# Mutating a minibinder against FabZ

The target is the 3-hydroxyacyl-[acyl-carrier-protein] dehydratase FabZ from Nitrobacter winogradskyi.

Target sequence: MESPVRFEHVDIATILKTLPHRYPFLLIDRVLNIRADHSGIGVKNVTFNEPAFQGHFPERPVYPGVLMIEGMAQTAGVIGIMSVEGTEKPRAVYFLTIDKCKFRKPVMPGDIVEYHMRSIGRRKTMWWFHGDAKVNGTIVAEADVGAMLTD

Starting binder sequence: GTVEFTLGGYDVTVRYDFDADEALSVRVRDRETDDAVERSQSEGDGQSVVLVLFPNDPDVRFLVAALENPDDDSVTVEVLYVRGNVMLLVAFTV

Folding the sequences together gives this model.
Amino acid sequence: MESPVRFEHVDIATILKTLPHRYPFLLIDRVLNIRADHSGIGVKNVTFNEPAFQGHFPERPVYPGVLMIEGMAQTAGVIGIMSVEGTEKPRAVYFLTIDKCKFRKPVMPGDIVEYHMRSIGRRKTMWWFHGDAKVNGTIVAEADVGAMLTD
Amino acid sequence: GTVEFTLGGYDVTVRYDFDADEALSVRVRDRETDDAVERSQSEGDGQSVVLVLFPNDPDVRFLVAALENPDDDSVTVEVLYVRGNVMLLVAFTV
Repeated sequence: MESPVRFEHVDIATILKTLPHRYPFLLIDRVLNIRADHSGIGVKNVTFNEPAFQGHFPERPVYPGVLMIEGMAQTAGVIGIMSVEGTEKPRAVYFLTIDKCKFRKPVMPGDIVEYHMRSIGRRKTMWWFHGDAKVNGTIVAEADVGAMLTD
Repeated sequence: GTVEFTLGGYDVTVRYDFDADEALSVRVRDRETDDAVERSQSEGDGQSVVLVLFPNDPDVRFLVAALENPDDDSVTVEVLYVRGNVMLLVAFTV
């Protein structure tokens, strides 16, 4: 049975209170439709004016795959932390495992990437999510990510 | 293929071969302590493979991917060094 949407839109101001990451290492802009302990959608607006495009690659900019994986982990962190009532301090999110990773299509400046994260397991402070990265409804990457939320 | 470089105080060696059983192998050696850690990943989809490697420093991890370009068979190697909230990215097309 699916939990109701608790937060329809978690904006950047709220993310800054939730995660410790800051520019240029905060890799998501907002999170949509958080269902507590279940799912949510991280959103990254990929623009040419980002640090990664200084070197990746000057004549053919492609958003790095490893940054999408980190974006998935940060999305999972927001979902996990926002599921806890009475939040105190922002928690750290430690990315611990990657499984079943596939990069299907390149992501370029101008794309809006949605990280569709769905919980596949939880144990104490460890959370596992399946993530699909989508651009215009098409899956461009996927992975199972394990993360630890800690104080 | 093989790429060698230094990053974040580590000597990093990345080996990739999409035709081999272990498609990606990463070794990092702490230049100060001489401690080394190596990890291999056999499973990818034939065009990409990724792994995470934790050296002995608890604040550090490496996220490494090798991605084959479908258009021209070149390979992009991405190495993300993370220490706390700080990240360094190095990428190679080979």

Every structure and outcome here comes from a computer prediction of the interface, not from a laboratory measurement.

## 1. Glu78Gly and Met87Ser

This mutant is predicted to bind more weakly than the starting design, which remains the incumbent. The binder's Glu78, on strand 7, hydrogen-bonds to the target's His56 and to the backbone of Gly65 and Val66. Glycine loses those bonds and only grazes Val66. On strand 8, Ser87 keeps methionine's contact with the target's Phe25 but no longer reaches Glu70. The pose also shifts, plausibly because the glutamate was anchoring it.

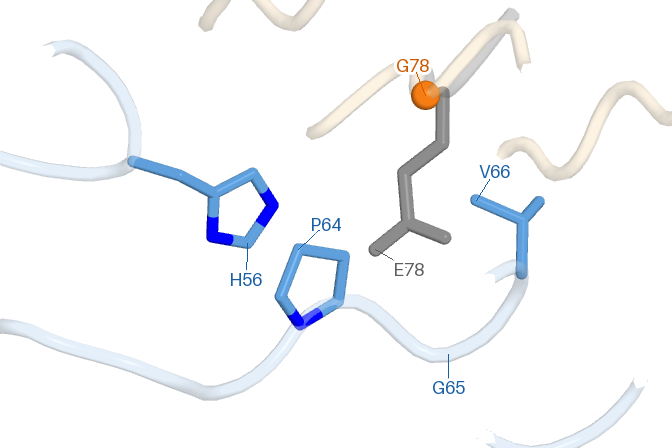
Glu78Gly beside the target's His56, Pro64, Gly65 and Val66, with the old side chain in gray, the new one in orange and target residues in blue. Only one of the repeated predictions is pictured each time, with dashes for its possible hydrogen bonds; the text counts only contacts that most of the models share.

## 2. Asp45Phe and Glu78Phe

Computed binding goes down sharply. The binder's Asp45, in a loop, lay against the target's Lys102, but the mutant cannot be placed with confidence, so its contacts are unknown. A phenyl ring at 78 cannot supply glutamate's hydrogen bonds, which may be the problem.

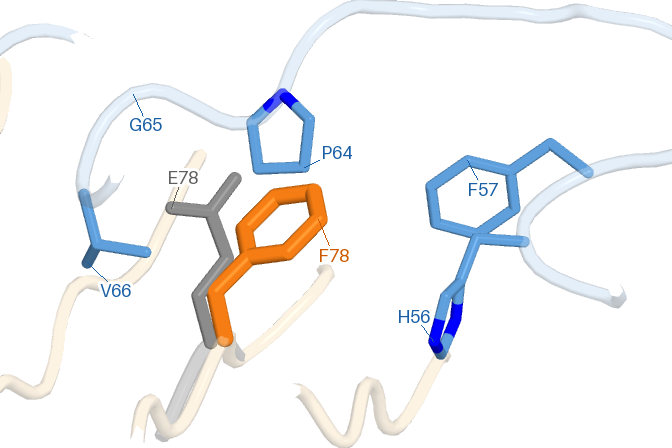
Glu78Phe with the target's His56, Phe57 and Pro64 to Val66.

## 3. Glu78Ile and Leu89Phe

The modelled interface deteriorates badly, and again no reliable pose emerges. Isoleucine removes the polar group at 78, while phenylalanine adds bulk on strand 8, where Leu89 rested against the target's Pro64. Either could be responsible.

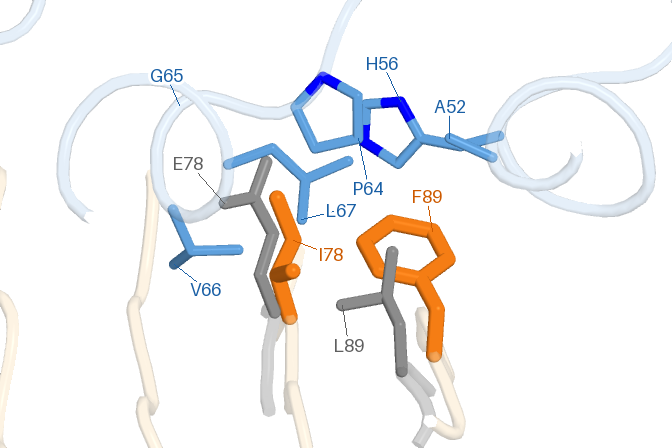
Glu78Ile and Leu89Phe near the target's His56 and Pro64 to Leu67.

## 4. Ala65Ser and Glu78Gln

Predicted binding is weaker. Ser65, on strand 6, brushes the target's Val66 and Phe103 just as alanine did. Gln78 keeps the hydrogen bond to the target's His56 but loses those to the Gly65 and Val66 backbone. A carboxylate can accept hydrogen bonds through both oxygens and an amide through only one, so this site may want glutamate's charged tip as well as its shape.

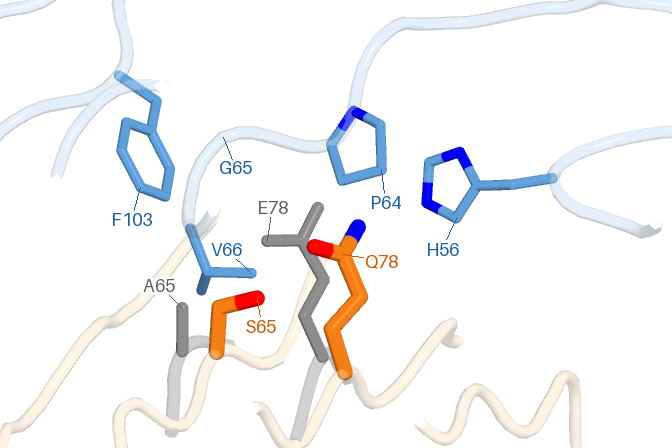
Glu78Gln and Ala65Ser with the target's His56, Pro64 to Val66 and Phe103.

## 5. Asp45Trp and Asn85Ile

The pair is predicted to be harmless but brings no gain, so the incumbent stays. Trp45 has only a glancing contact with the target's Lys102, while Ile85 adds His21 to asparagine's contact with Pro20. Both loop positions seem tolerant of hydrophobic side chains.

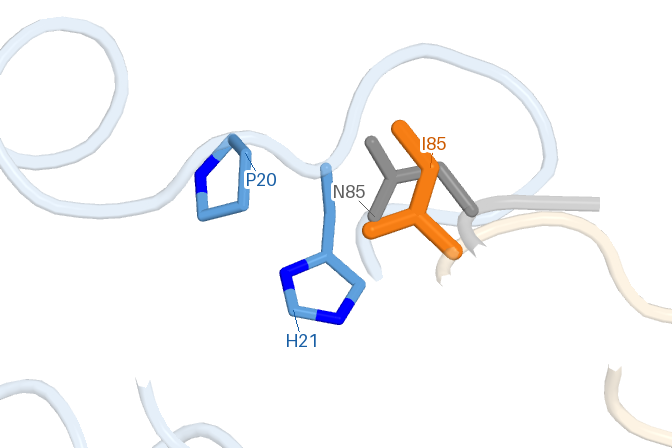
Asn85Ile next to the target's Pro20 and His21.

## 6. Leu63Trp and Leu80Tyr

Computed binding falls steeply, leaving no trustworthy pose. The binder's Leu63, on strand 6, sat among the target's Val66, Ile69, Phe95 and Ile98, and Leu80, on strand 7, met Val66 and Leu67. Leucine already suits this greasy surface, and one or both rings probably do not fit.

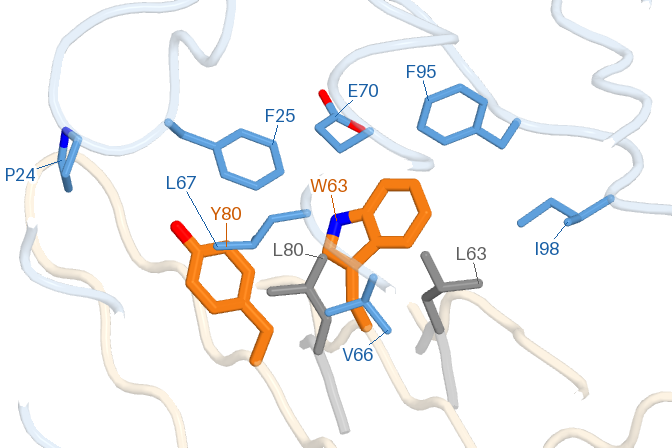
Leu63Trp and Leu80Tyr among the target's Phe25, Val66, Leu67, Glu70, Phe95 and Ile98.

## 7. Val49Ala and Met87Asn

The modelled interface improves, and this mutant becomes the incumbent. Neither valine nor alanine at 49, on strand 5, makes a lasting target contact here. Asn87 stays against the target's Phe25 and gives up methionine's contact with Glu70. The contacts do not explain the gain, but Ser87 gave up the same one in mutant 1, which points further toward Glu78Gly as the trouble there.

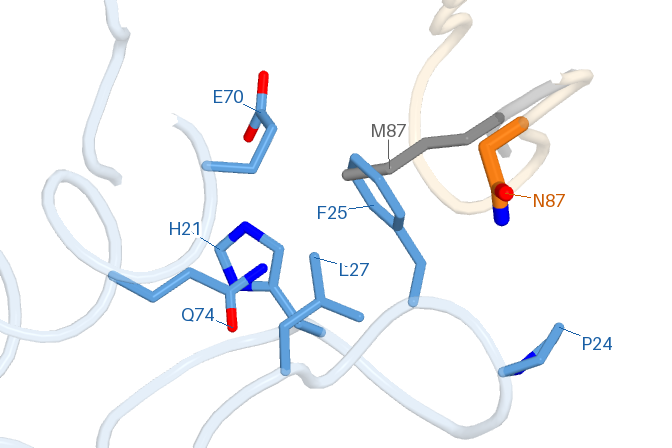
Met87Asn near the target's His21, Pro24, Phe25 and Glu70.

## 8. Arg15Glu and Ala65Glu

These mutations are predicted to be very harmful. Position 15, on strand 2, stays clear of the target. Glu65 reaches further than alanine, touching the target's Phe103 and hydrogen-bonding to the Gly65 and Val66 backbone. The binder's Glu78 uses that same backbone, so the two acids may crowd and repel each other, though an effect of Arg15Glu on the fold is also possible.

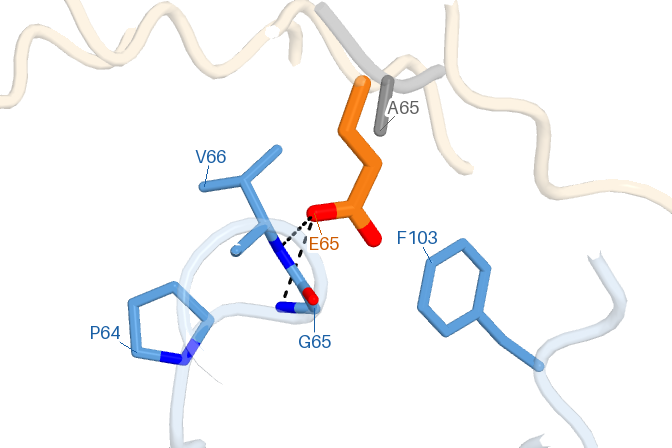
Ala65Glu facing the target's Pro64 to Val66 and Phe103.

## 9. Leu67Met and Glu78Trp

This mutant is predicted to bind far more weakly. Met67, on strand 6, keeps leucine's contact with the target's Phe103. Trp78 hydrogen-bonds to the target's His56 and spreads across Pro64, Gly65, Val66 and Phe103, but makes no bond to the backbone. Extra surface apparently cannot replace that polar anchor.

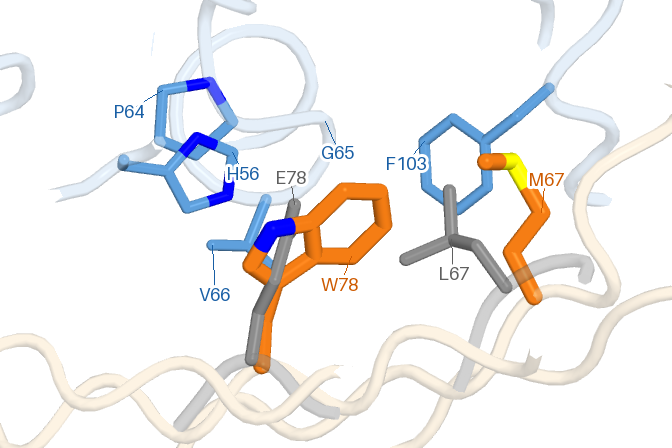
Glu78Trp and Leu67Met with the target's His56, Pro64 to Val66 and Phe103.

## 10. Val50Ile and Leu67His

Computed binding is essentially unchanged, and neither mutation is kept. On strand 5, Ile50 loses valine's contacts with the target's Ile98, Cys101 and Phe103, and His67 only skims Phe103. Meanwhile the binder's Gln47 gains a hydrogen bond to the Phe103 backbone, which may compensate.

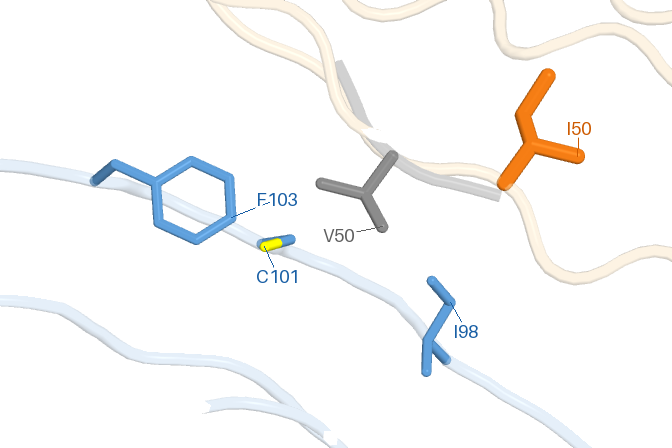
Val50Ile by the target's Ile98, Cys101 and Phe103.

## 11. Glu22Asp and Gln47Ser

Predicted binding is stronger, and both mutations pass into the new incumbent. The binder's loop position 22 is off the interface before and after. Gln47, in the loop before strand 5, had no stable contact, whereas Ser47 touches the target's Phe103 and hydrogen-bonds to its backbone. The binder's Ala49 now meets the target's Cys101, and Leu51 meets Phe95 and Leu96. A short polar residue may help strand 5 settle, although its effect is not isolated.

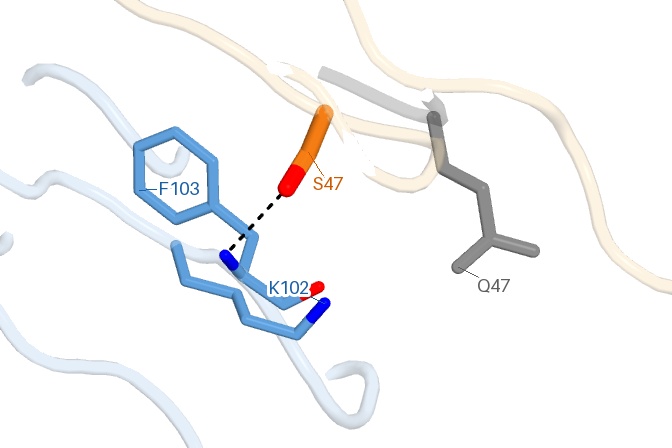
Gln47Ser beside the target's Lys102 and Phe103.

## 12. Leu51Arg and Val82Phe

The modelled interface deteriorates severely. The binder's Leu51 lay along the target's strand from Phe95 to Ile98. Arg51 keeps much of that contact, bonds to the Phe95 backbone and forms a salt bridge with Glu70, but the binder's Arg61 loses its own bridge to that glutamate. On strand 7, Phe82 adds the target's Glu70 to valine's contact with Phe25. Burying a charge merely to replace an existing salt bridge may be costly, as may crowding Glu70 with a ring.

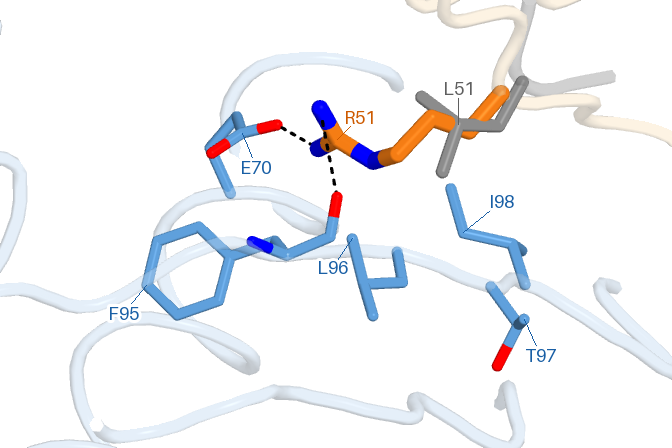
Leu51Arg with the target's Glu70 and Phe95 to Ile98.

## 13. Val50Ala and Ala91Asp

Predicted binding holds about level, so the incumbent stands. Ala50 contacts the target's Cys101, where valine had only grazed Ile98. On strand 8, Asp91 loses alanine's contacts with the target's His56 and Phe57. Those contacts may matter little, or the two mutations may offset each other.

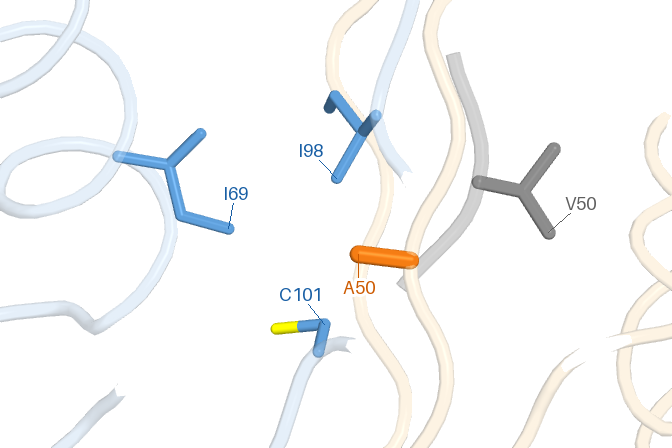
Val50Ala near the target's Ile69, Ile98 and Cys101.

## 14. Gln41Phe and Ala91Ser

Computed binding goes up, making this the incumbent. The loop residue Gln41 brushed the target's Asp99 and Lys100, and phenylalanine has no persistent contact. Ser91 stays against the target's Phe57 and hydrogen-bonds to His56, adding a hydroxyl with little extra bulk. Elsewhere, the binder's Ser47 moves its hydrogen bond from the target's Phe103 backbone to that of Cys101, and Ser48 pairs with Cys101 backbone to backbone. Either region could account for the gain.

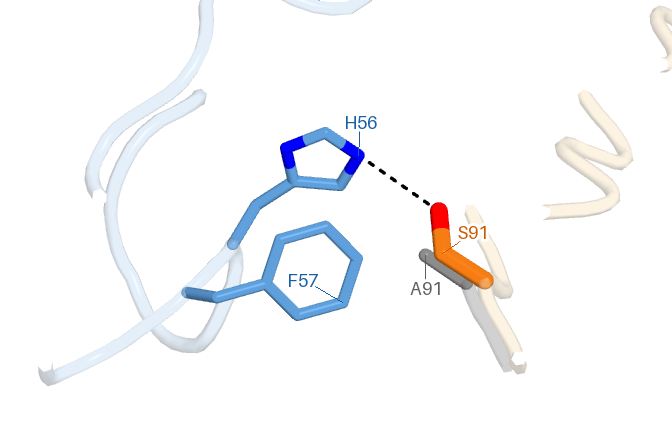
Ala91Ser against the target's His56 and Phe57.

## 15. Asp59Leu and Val64Tyr

Predicted binding is much weaker. Old and new side chains alike make only marginal contact, loop position 59 with the target's Tyr94 and position 64, on strand 6, with Val66. However, the binder's Ser47 and Ser48 lose their bonds to the target's Cys101. The local contacts offer no explanation, so the mutations may act through the binder's own shape.

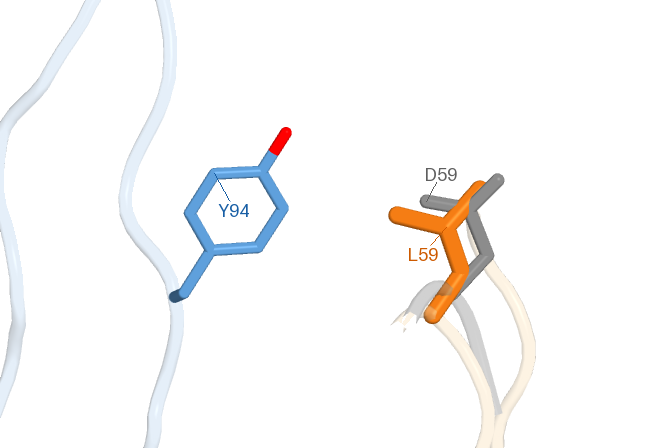
Asp59Leu next to the target's Tyr94.

## 16. Leu53Tyr and Ala65Leu

The pair is predicted to be strongly harmful. The loop residue Tyr53 touches the target's Leu96, as leucine did. Leu65 extends alanine's contact with the target's Phe103 to Gly65 and Val66, while the binder's Ser48 loses its backbone pairing with Cys101. As with glutamate in mutant 8, a bigger residue at 65 may wedge itself into a space that suits alanine.

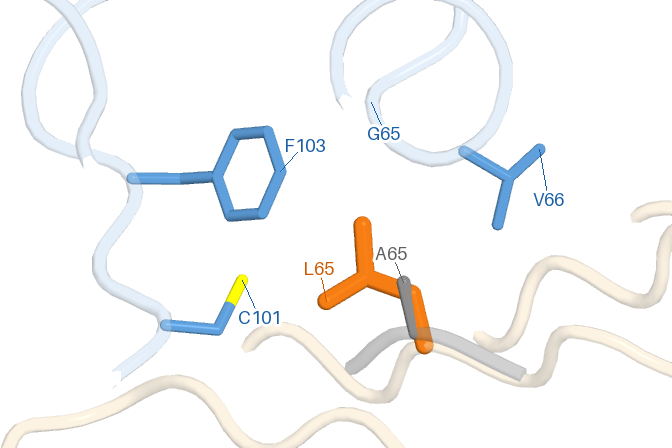
Ala65Leu among the target's Gly65, Val66, Cys101 and Phe103.

## 17. Leu51Ile and Thr76Glu

Computed binding hardly moves, and the incumbent is retained. Ile51 covers the same target stretch as leucine, Phe95 to Ile98. On strand 7, Glu76 keeps threonine's contact with the target's Phe57 and gains a hydrogen bond to His56, but the binder's Ser91 loses both partners. One interaction seems simply to replace another.

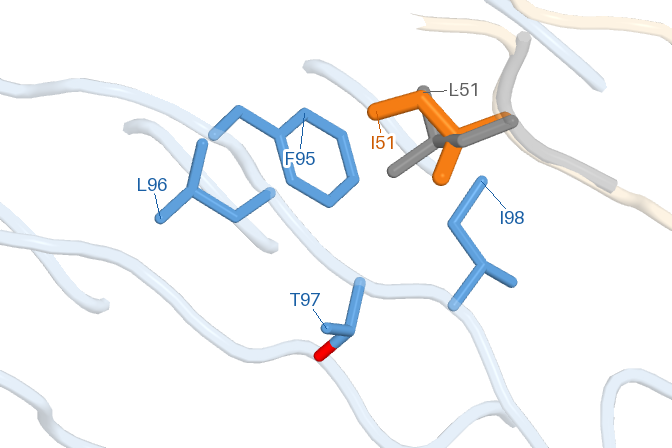
Leu51Ile along the target's Phe95 to Ile98.

## What FabZ wants from a binder

The best design is mutant 14, which carries Glu22Asp, Gln41Phe, Gln47Ser, Val49Ala, Met87Asn and Ala91Ser. It is predicted to bind far more tightly than the start, with a confidently modelled interface.

Final binder sequence: GTVEFTLGGYDVTVRYDFDADDALSVRVRDRETDDAVERSFSEGDGSSAVLVLFPNDPDVRFLVAALENPDDDSVTVEVLYVRGNVNLLVSFTV

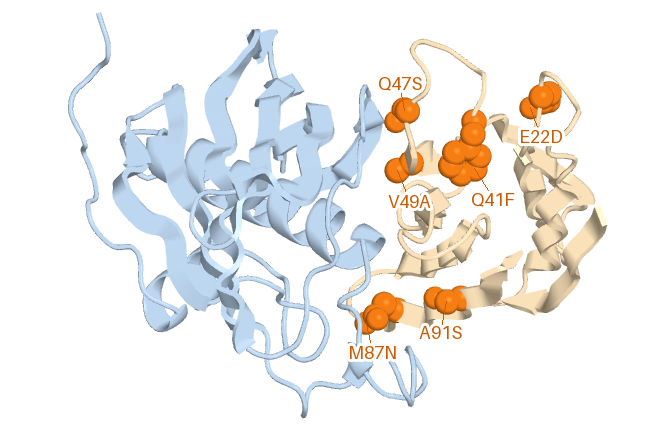
The final complex, with the target in pale blue, the binder in pale orange and the side chains that differ from the start as orange spheres.

The predictions favor glutamate at binder position 78, bonded to the target's His56 and the Gly65 and Val66 backbone. Every mutant that replaces it fares worse, though each carries a second mutation. Around it they favor medium aliphatic side chains: leucine or isoleucine at 51 along the target's Phe95 to Ile98, leucines at 63 and 80 over Val66, and Leu89 against Pro64.

At the edges, the favored binder residues are small or polar. Ser47 and Ser48 hold the target's Cys101 backbone, with Ala49 alongside, while Ser91 bonds to His56 and Asn87 rests on Phe25. The binder's Arg61 supplies the salt bridge to the target's Glu70.

The predictions argue against enlarging the binder's Ala65, putting big rings at 63, 78 or 80, and adding an arginine at 51 that competes with Arg61. Extra contacts seem to be worth little when they displace existing backbone hydrogen bonds or salt bridges.